# Fitting a nanobody to an HTH HARE-type domain

A surface of charged side chains, asparagines and a few hydrophobic groups poses a chemical problem: a binder must make up for the water it displaces, through close fit or new polar bonds. Here that surface belongs to an HTH HARE-type domain-containing protein from Mycoplasmopsis. Structures and outcomes all come from computer prediction, with nothing measured in a lab.

Target sequence: MKESGGCMKTMLSIALEYISEKSKDGKNIKFNDIFKEIKANLNDKWVAEAENKNLDFKDLETNKKGELYRLLTVDSRFVHKGNNEWTIRNGFEINK

Starting nanobody: EVQLVESGGGLVQAGGSLRLSCVASGIGASLDLMAWYRQPPGNERDWVATIVFGDPYYADSVKGRFTVSRDNAKNTLYLQMNSLEPEDTATYYCWDFLNEIWGQGTLVTVSS

Predicted complex (target, then binder):
């Protein structure tokens, strides 16, 4: 988990950072790889959320996958490529 | 163990309509996070439509002409395609995000 000041780790911020970094060479990034990165960063929070809400973790994780898909689809900074791959719109870069 | 089988493709004249079906079966089958993609001849697979817990999303090229829907009782995802044009010619695939599988595809040919 990154601890840089002034940067709140959210699903959106992790996705922006990961896709921007991984797409620098013109590569498109698979949805499931983006989700794995987000899960690696937020899993402890998701486990706590599932316990607090008395939710099955698998069901919560499914909801988080749906949330990621919605974020990628509605935010204009992400570009949907074929085969469920994603990239960042040209000219956009994340400030670290 | 999850299988997706598309059907309903065929030859249709421009301006016509088709309804595609995608039947999901097997343990863990679900219609919660599903999509339609298409692969035009000689091209890469393109996104068409997605359903997320019942909420539909569409590529700009199909908005207003295509409708994605589901029937949970039949475990079937549908794609209603209206006002078809030759550029809609493709093999159409359904995709299951939860189980990470594709169907075998169904060919749609739209002639002028």
């Amino acid at each position: 988990m990154k601890e840089s000041g002034g940067c709140m780790k959210t699903m959106l911020s992790i996705a922006l950072e990961y896709i921007s970094e991984k797409s620098k060479d013109g590569k498109n990034i698979k949805f499931n790889d983006i989700f794995k990165e987000i899960k690696a960063n937020l899993n402890d929070k998701w486990v706590a959320e599932a316990e607090n809400k008395n939710l099955d973790f698998k069901d919560l994780e499914t909801n988080k996958k749906g949330e990621l898909y919605r974020l990628l689809t509605v935010d204009s900074r992400f570009v949907h490529k074929g085969n469920n791959e994603w990239t960042i719109r040209n000219g956009f870069e994340i400030n670290k | 163990e999850v299988q997706l089988v598309e059907s309903g493709g065929g030859l249709v004249q421009a301006g016509g309509s088709l309804r595609l079906s995608c039947v999901a079966s097997g343990i863990g089958a679900s219609l919660d996070l599903m999509a339609w993609y298409r692969q035009p001849p000689g091209n890469e697979r393109d996104w068409v439509a997605t359903i997320v817990f019942g909420d539909p999303y569409y590529a700009d090229s199909v908005k207003g002409r295509f409708t994605v829907s589901r029937d949970n009782a039949k475990n079937t995802l549908y794609l209603q395609m209206n006002s078809l044009e030759p550029e809609d010619t493709a093999t159409y695939y359904c995709w299951d995000f939860l189980n990470e599988i594709w169907g075998q595809g169904t060919l749609v040919t739209v002639s002028s």

Numbering is sequential along each chain, not by an antibody scheme. Each variant is built on and compared with the parent, the best design so far. Swaps are always in the nanobody, and the residues they touch are the target's.

## The loops around the target's Y69 helix

Q: L33 in CDR1 rests on target K65 and G66, and E100 in CDR3 hydrogen-bonds to N32. Is binding lost with L33S/E100Q?

A: Yes, predicted binding declines sharply, and no reliable pose emerges. Lost hydrophobic cover or lost charge could be responsible.

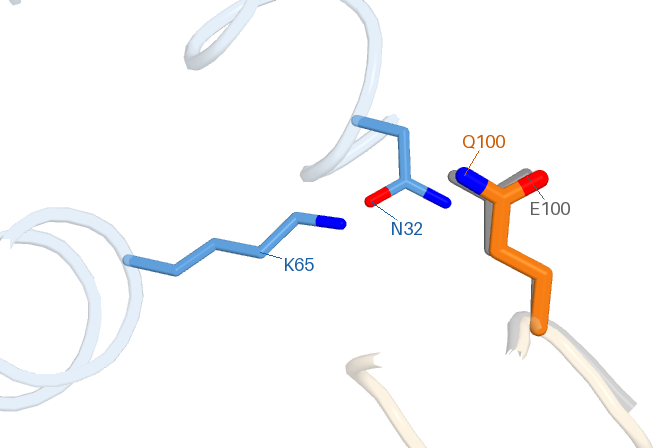
E100Q overlaid on the parent's pose near target N32 and K65, with the old side chain gray, the new one orange and target residues blue. The close-ups each come from a single predicted structure, whose polar contacts are dashed; some don't hold up in repeat predictions, and the text doesn't count them.

Q: D55 in CDR2 forms a salt bridge with target R70, while W95 in CDR3 grazes N32 and N84. Is D55G/W95V a stronger binder, a weaker binder, or no change?

A: A much weaker binder, by prediction, with no dependable placement. Glycine cannot keep the salt bridge, and the large ring may matter more than its light contact suggests.

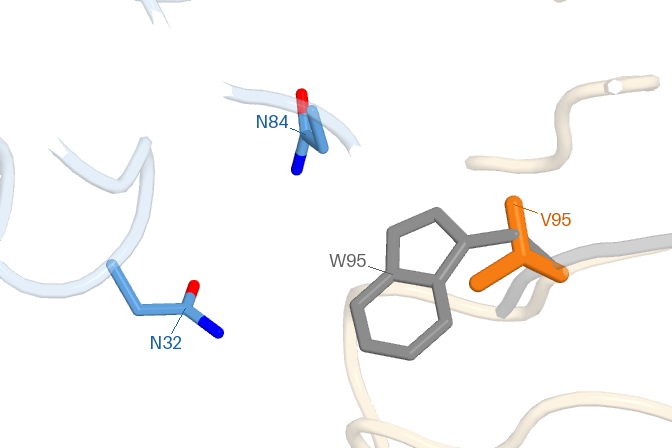
W95V overlaid on the parent's pose near target N32 and N84.

Q: V52 in CDR2 lies against target G66, Y69 and R70, and F97 in CDR3 against F31, Y69 and N84. Is binding preserved, improved, or reduced following V52D/W95T/F97M?

A: Greatly reduced in the model, which settles on no pose. Burying aspartate against the helix is plausibly costly, but two aromatic rings also disappear.

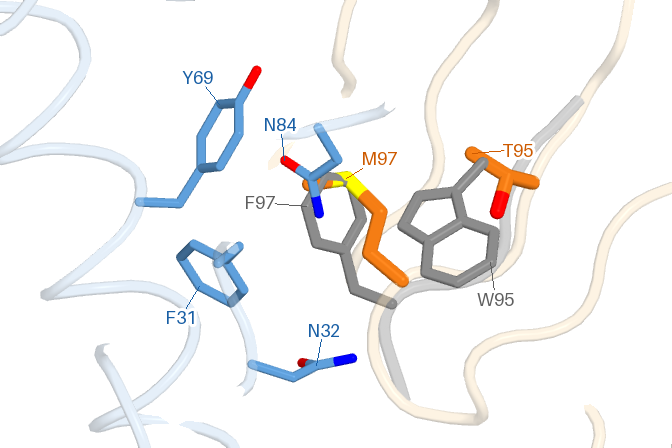
F97M and W95T overlaid on the parent's pose near target F31, N32, Y69 and N84.

Q: T50 in CDR2 hydrogen-bonds to target Y69, beside V52. Judge T50F/V52L: does binding drop?

A: Yes, it is predicted to drop, and the pose is uncertain. A rigid ring and a differently branched side chain may fit the helix poorly.

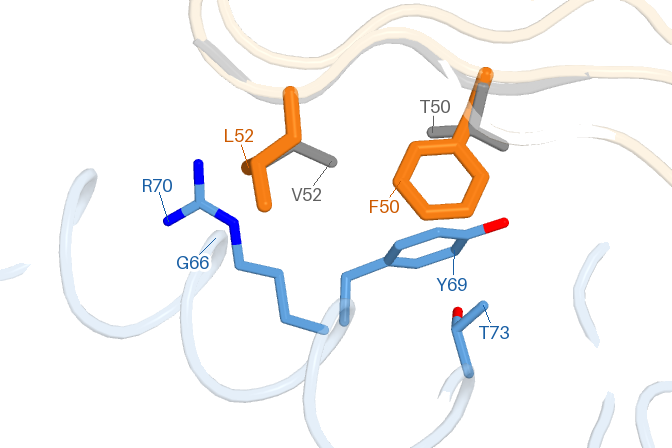
V52L and T50F overlaid on the parent's pose near target G66, Y69, R70 and T73.

Q: V52 and D55 both engage target R70. Is binding lost with V52W/D55Q?

A: Yes, computed binding declines steeply, without a credible pose. Tryptophan is probably too bulky here, and glutamine gives up the charge pairing.

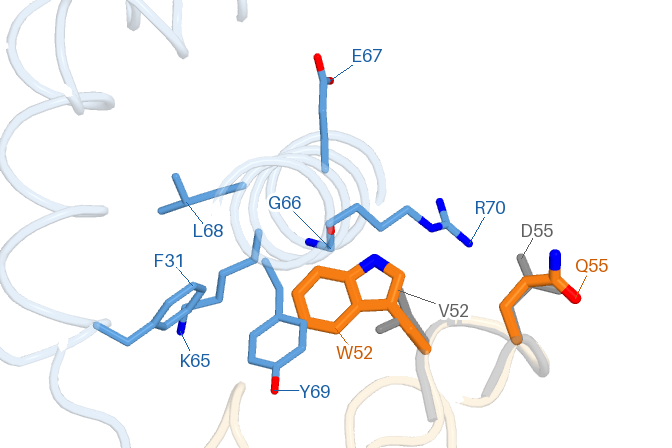
V52W and D55Q overlaid on the parent's pose near target G66, Y69 and R70.

Q: T50 and F97 both touch target Y69, and the backbone of F97 bonds to K65. Sort T50M/F97I: stronger binder, weaker binder, or no change?

A: A much stronger predicted binder, and the new parent. The pose shifts: M50 stretches across target Y69, R70 and T73, while I97 meets Y69 and makes a backbone hydrogen bond to N84. In the nanobody framework, Y37 trades its N83 contact for a hydrogen bond to Y69, and W47 reaches T73. The aliphatic pair seems to let the helix seat better, though neither swap can be credited alone.

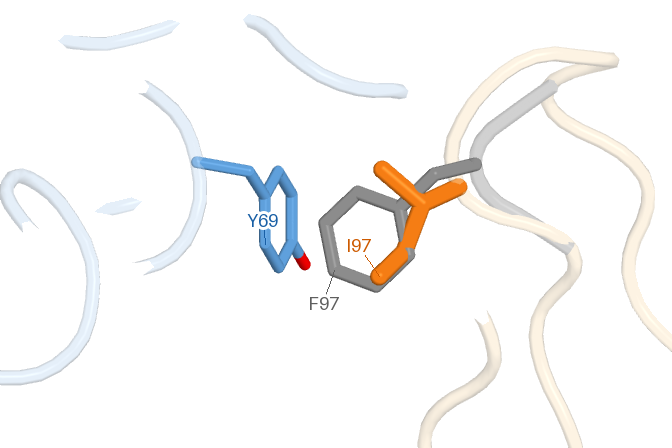
F97I beside target Y69, with the earlier binder overlaid on the variant's pose.

## CDR3, CDR2 and the target's asparagines

Q: F53 in CDR2 covers target T62 and N63. W95 now hydrogen-bonds to Y69 and leans on N83 and N84, near I97. Is binding preserved, improved, or reduced following F53S/W95R/I97L?

A: Strongly reduced, the model predicts, and no pose is trustworthy. Removing rings from both ends of the site likely costs packing.

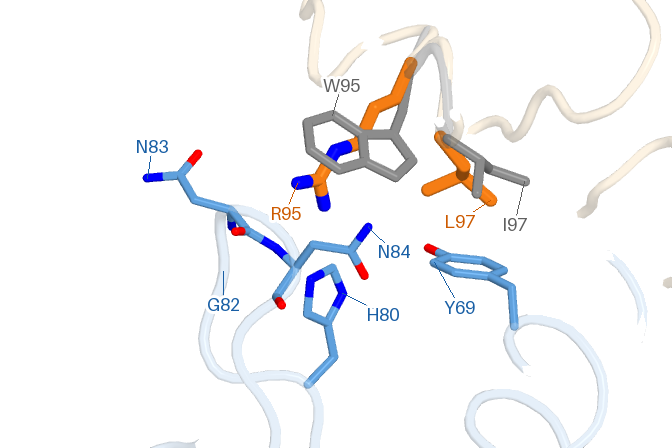
W95R and I97L overlaid on the parent's pose near target Y69, H80, N83 and N84.

Q: V52 now touches only target G66, while W95 links Y69 to the N83 loop. Judge V52H/W95Y: does binding drop?

A: Yes, modelled binding drops. H52 gains hydrogen bonds to target N63 and E67, but Y95 touches only Y69. The nanobody's M50 loses T73, and I97 loses its bond to N84. The new polar bonds apparently cannot repay these losses.

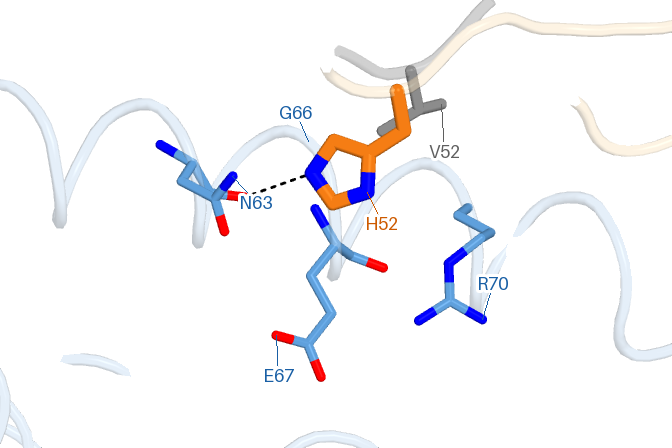
V52H with target N63, G66, E67 and R70.

Q: Y57 in CDR2 lies against target R70, and L98 in CDR3 against K65. Is binding lost with Y57P/L98E?

A: Yes, a large decline is predicted, with no convincing pose. Proline removes the ring and may distort the backbone. Any attraction between glutamate and the lysine seems insufficient to compensate.

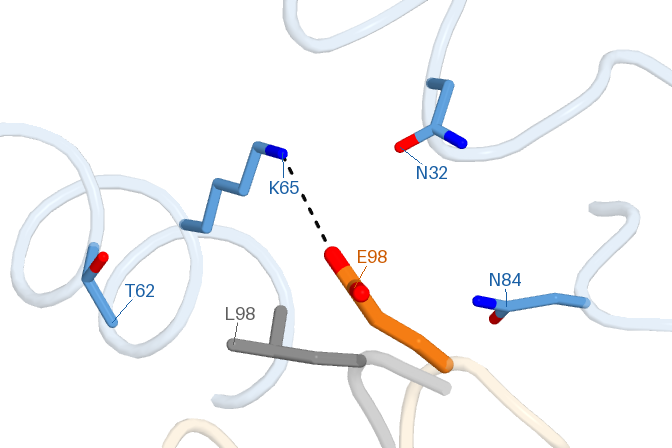
L98E with target N32, T62, K65 and N84.

Q: M50 spans target Y69, R70 and T73, and E100 now hydrogen-bonds to N84. Which bin fits M50W/E100V: stronger, weaker, or no change?

A: Far weaker, as computed, and the placement is unreliable. Tryptophan may crowd the helix, and valine's side chain cannot hydrogen-bond.

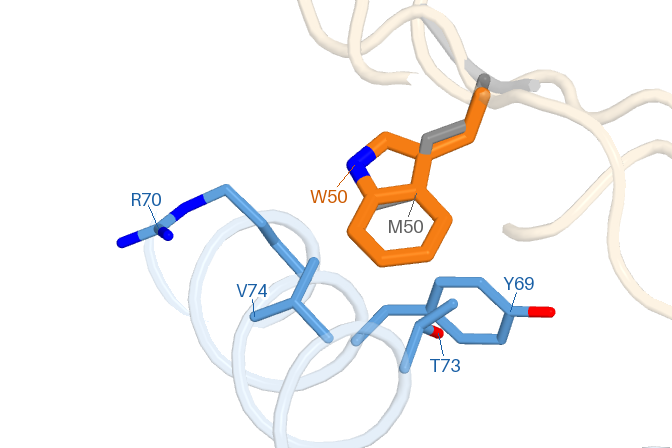
M50W overlaid on the parent's pose near target Y69, R70, T73 and V74.

Q: I97, L98 and E100 touch target Y69, K65 and N84, respectively. Is binding preserved, improved, or reduced following I97F/L98S/E100R?

A: Predicted binding is heavily reduced, with no settled pose. Phenylalanine may not suit the shifted arrangement, but the lost leucine and reversed charge prevent a verdict on it.

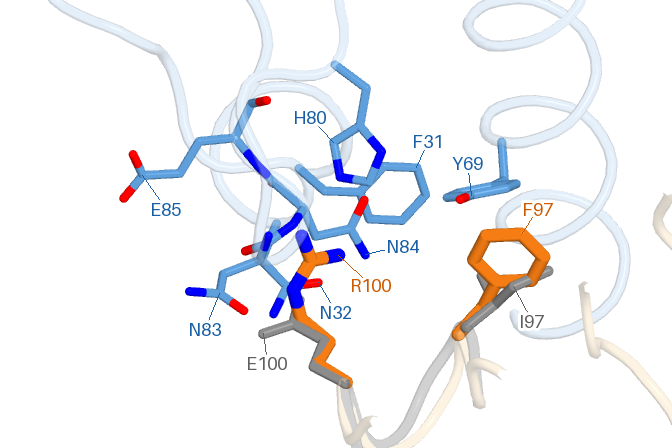
E100R and I97F overlaid on the parent's pose near target F31, N32, Y69 and N84.

Q: W95 bridges target Y69 and the N83 loop, and L98 sits on K65. Judge W95Q/L98W: does binding drop?

A: Yes, it drops a long way in the prediction, and the pose is doubtful. A tryptophan elsewhere in CDR3 apparently cannot replace the one at 95.

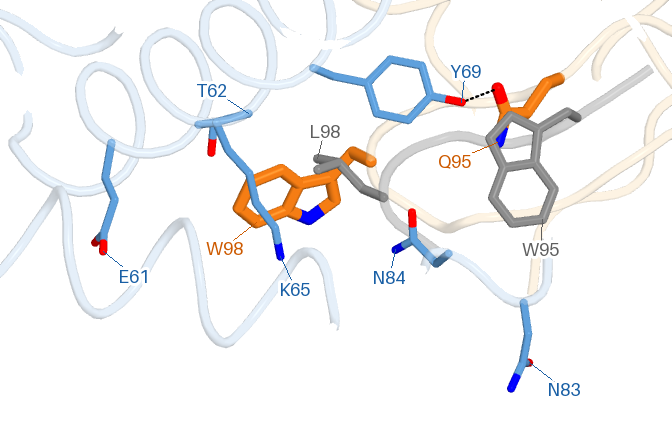
W95Q and L98W with target T62, K65, Y69, N83 and N84.

## Along the helix and its edges

Q: L33 rests on target G66, and Y57 on R70. Is binding lost with L33D/Y57W?

A: Yes, expected binding declines markedly. W57 keeps the R70 contact, but D33 hardly reaches G66. The nanobody's F53 loses T62, and I97 its bond to N84. A carboxylate may be a poor neighbor for this glycine patch.

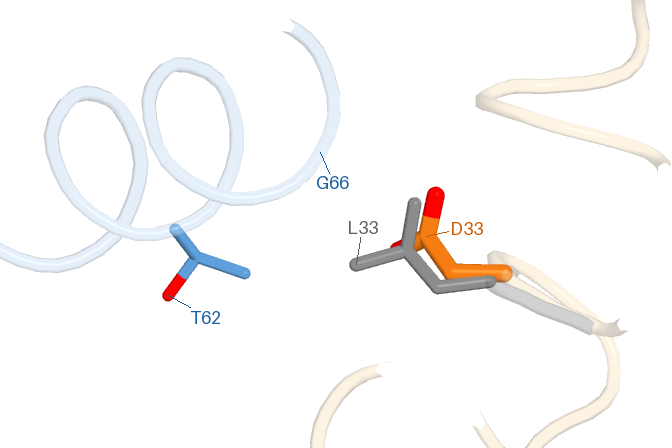
L33D with target T62 and G66.

Q: L33 touches target G66, and F53 covers T62 and N63. Sort L33V/F53M: stronger binder, weaker binder, or no change?

A: A stronger binder in the model, so it becomes the parent. V33 keeps G66, and M53 adds D59 to its contacts with T62 and N63. Flexible methionine may follow the helix better than a ring does. The gain comes even though E100 loses its hydrogen bond to target N84.

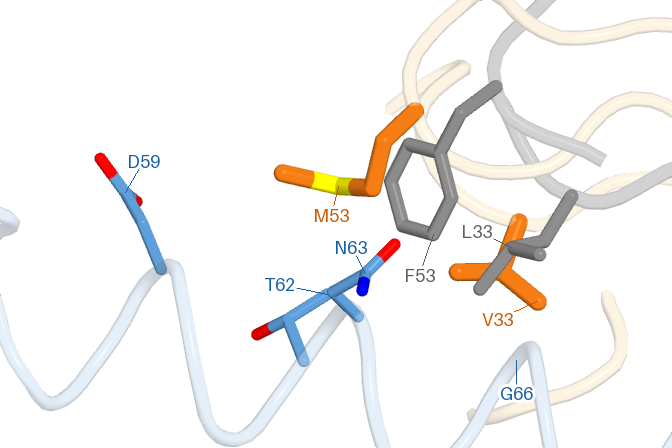
F53M and L33V with target D59, T62, N63 and G66.

Q: L98 lies on target K65, and E100 still touches N84. Is binding preserved, improved, or reduced following L98Q/E100H?

A: Much reduced, by prediction, with no reliable pose. Leucine's fit against the lysine's carbon chain may matter, as may the negative charge at 100.

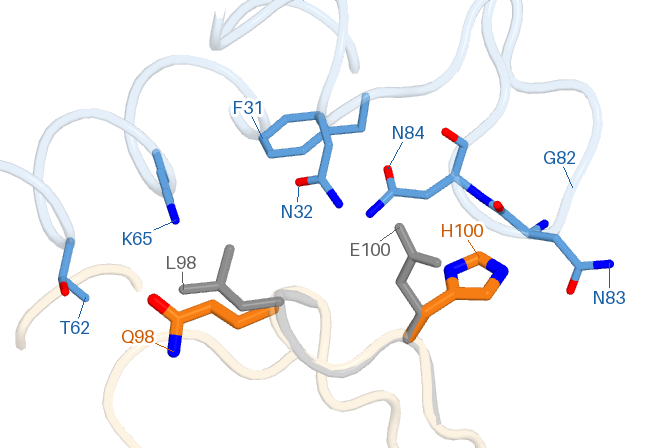
L98Q and E100H overlaid on the parent's pose near target N32, K65 and N84.

Q: M50 covers target Y69, R70 and T73, with Y57 also on R70. Judge M50A/Y57F: does binding drop?

A: Yes, computed binding falls steeply. F57 spreads over target R70, T73 and V74, but A50 only brushes Y69, and W95 loses its hydrogen bond to that tyrosine. Extra contact at the edge probably cannot offset a gap at the center.

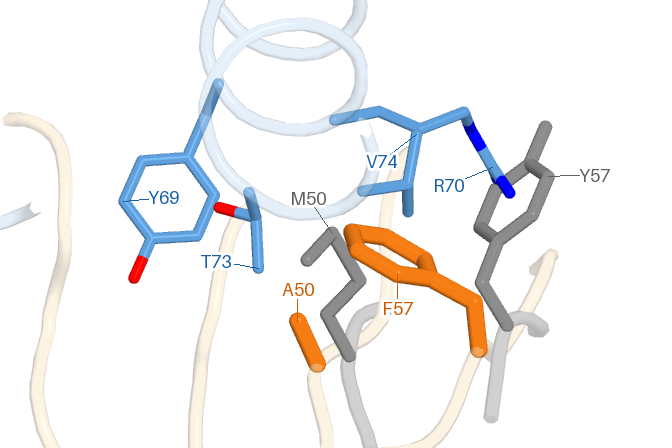
Y57F and M50A with target Y69, R70, T73 and V74.

Q: V52 touches target G66, while D55 and CDR3's N99 make no lasting contact. Is binding lost with V52I/D55E/N99K?

A: No, predicted binding is gained, and all three swaps are kept. I52 reaches R70 as well as G66, though V33 lets go of G66. E55 and K99 still make no steady contact. Isoleucine's extra carbon is the likeliest explanation, but charge effects cannot be excluded.

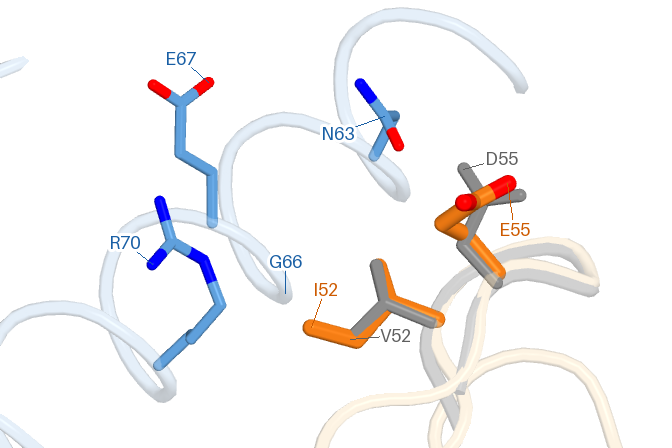
V52I and D55E with target N63, G66, E67 and R70.

## What this target wants

The best design carries L33V/T50M/V52I/F53M/D55E/F97I/N99K. It is predicted to bind far better than the start, with a confidently modelled interface.

Final nanobody: EVQLVESGGGLVQAGGSLRLSCVASGIGASLDVMAWYRQPPGNERDWVAMIIMGEPYYADSVKGRFTVSRDNAKNTLYLQMNSLEPEDTATYYCWDILKEIWGQGTLVTVSS

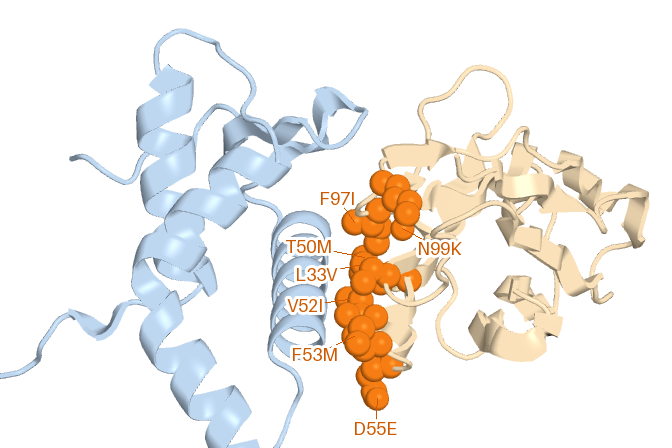
The final complex, with the target pale blue, the nanobody pale orange and side chains changed from the start as orange spheres.

The predictions favor medium-sized hydrophobic side chains along the target's helix. Methionine at nanobody position 50 spans target Y69, R70 and T73, β-branched isoleucine at 52 covers G66 and R70, and methionine at 53 reaches D59, T62 and N63. The nanobody's W47 and Y57 flank this strip.

They also favor a link from target Y69 to the N83–N84 loop, supplied by the nanobody's W95 and I97 and supported by framework Y37 and W102. Every variant replacing W95, L98 or E100 fares worse, so these are best kept, although none is changed alone.

The predictions argue against large rings or alanine at 50, aromatic or acidic residues at 52, and polar residues at 33. Since all swaps come in groups, these preferences remain inferences.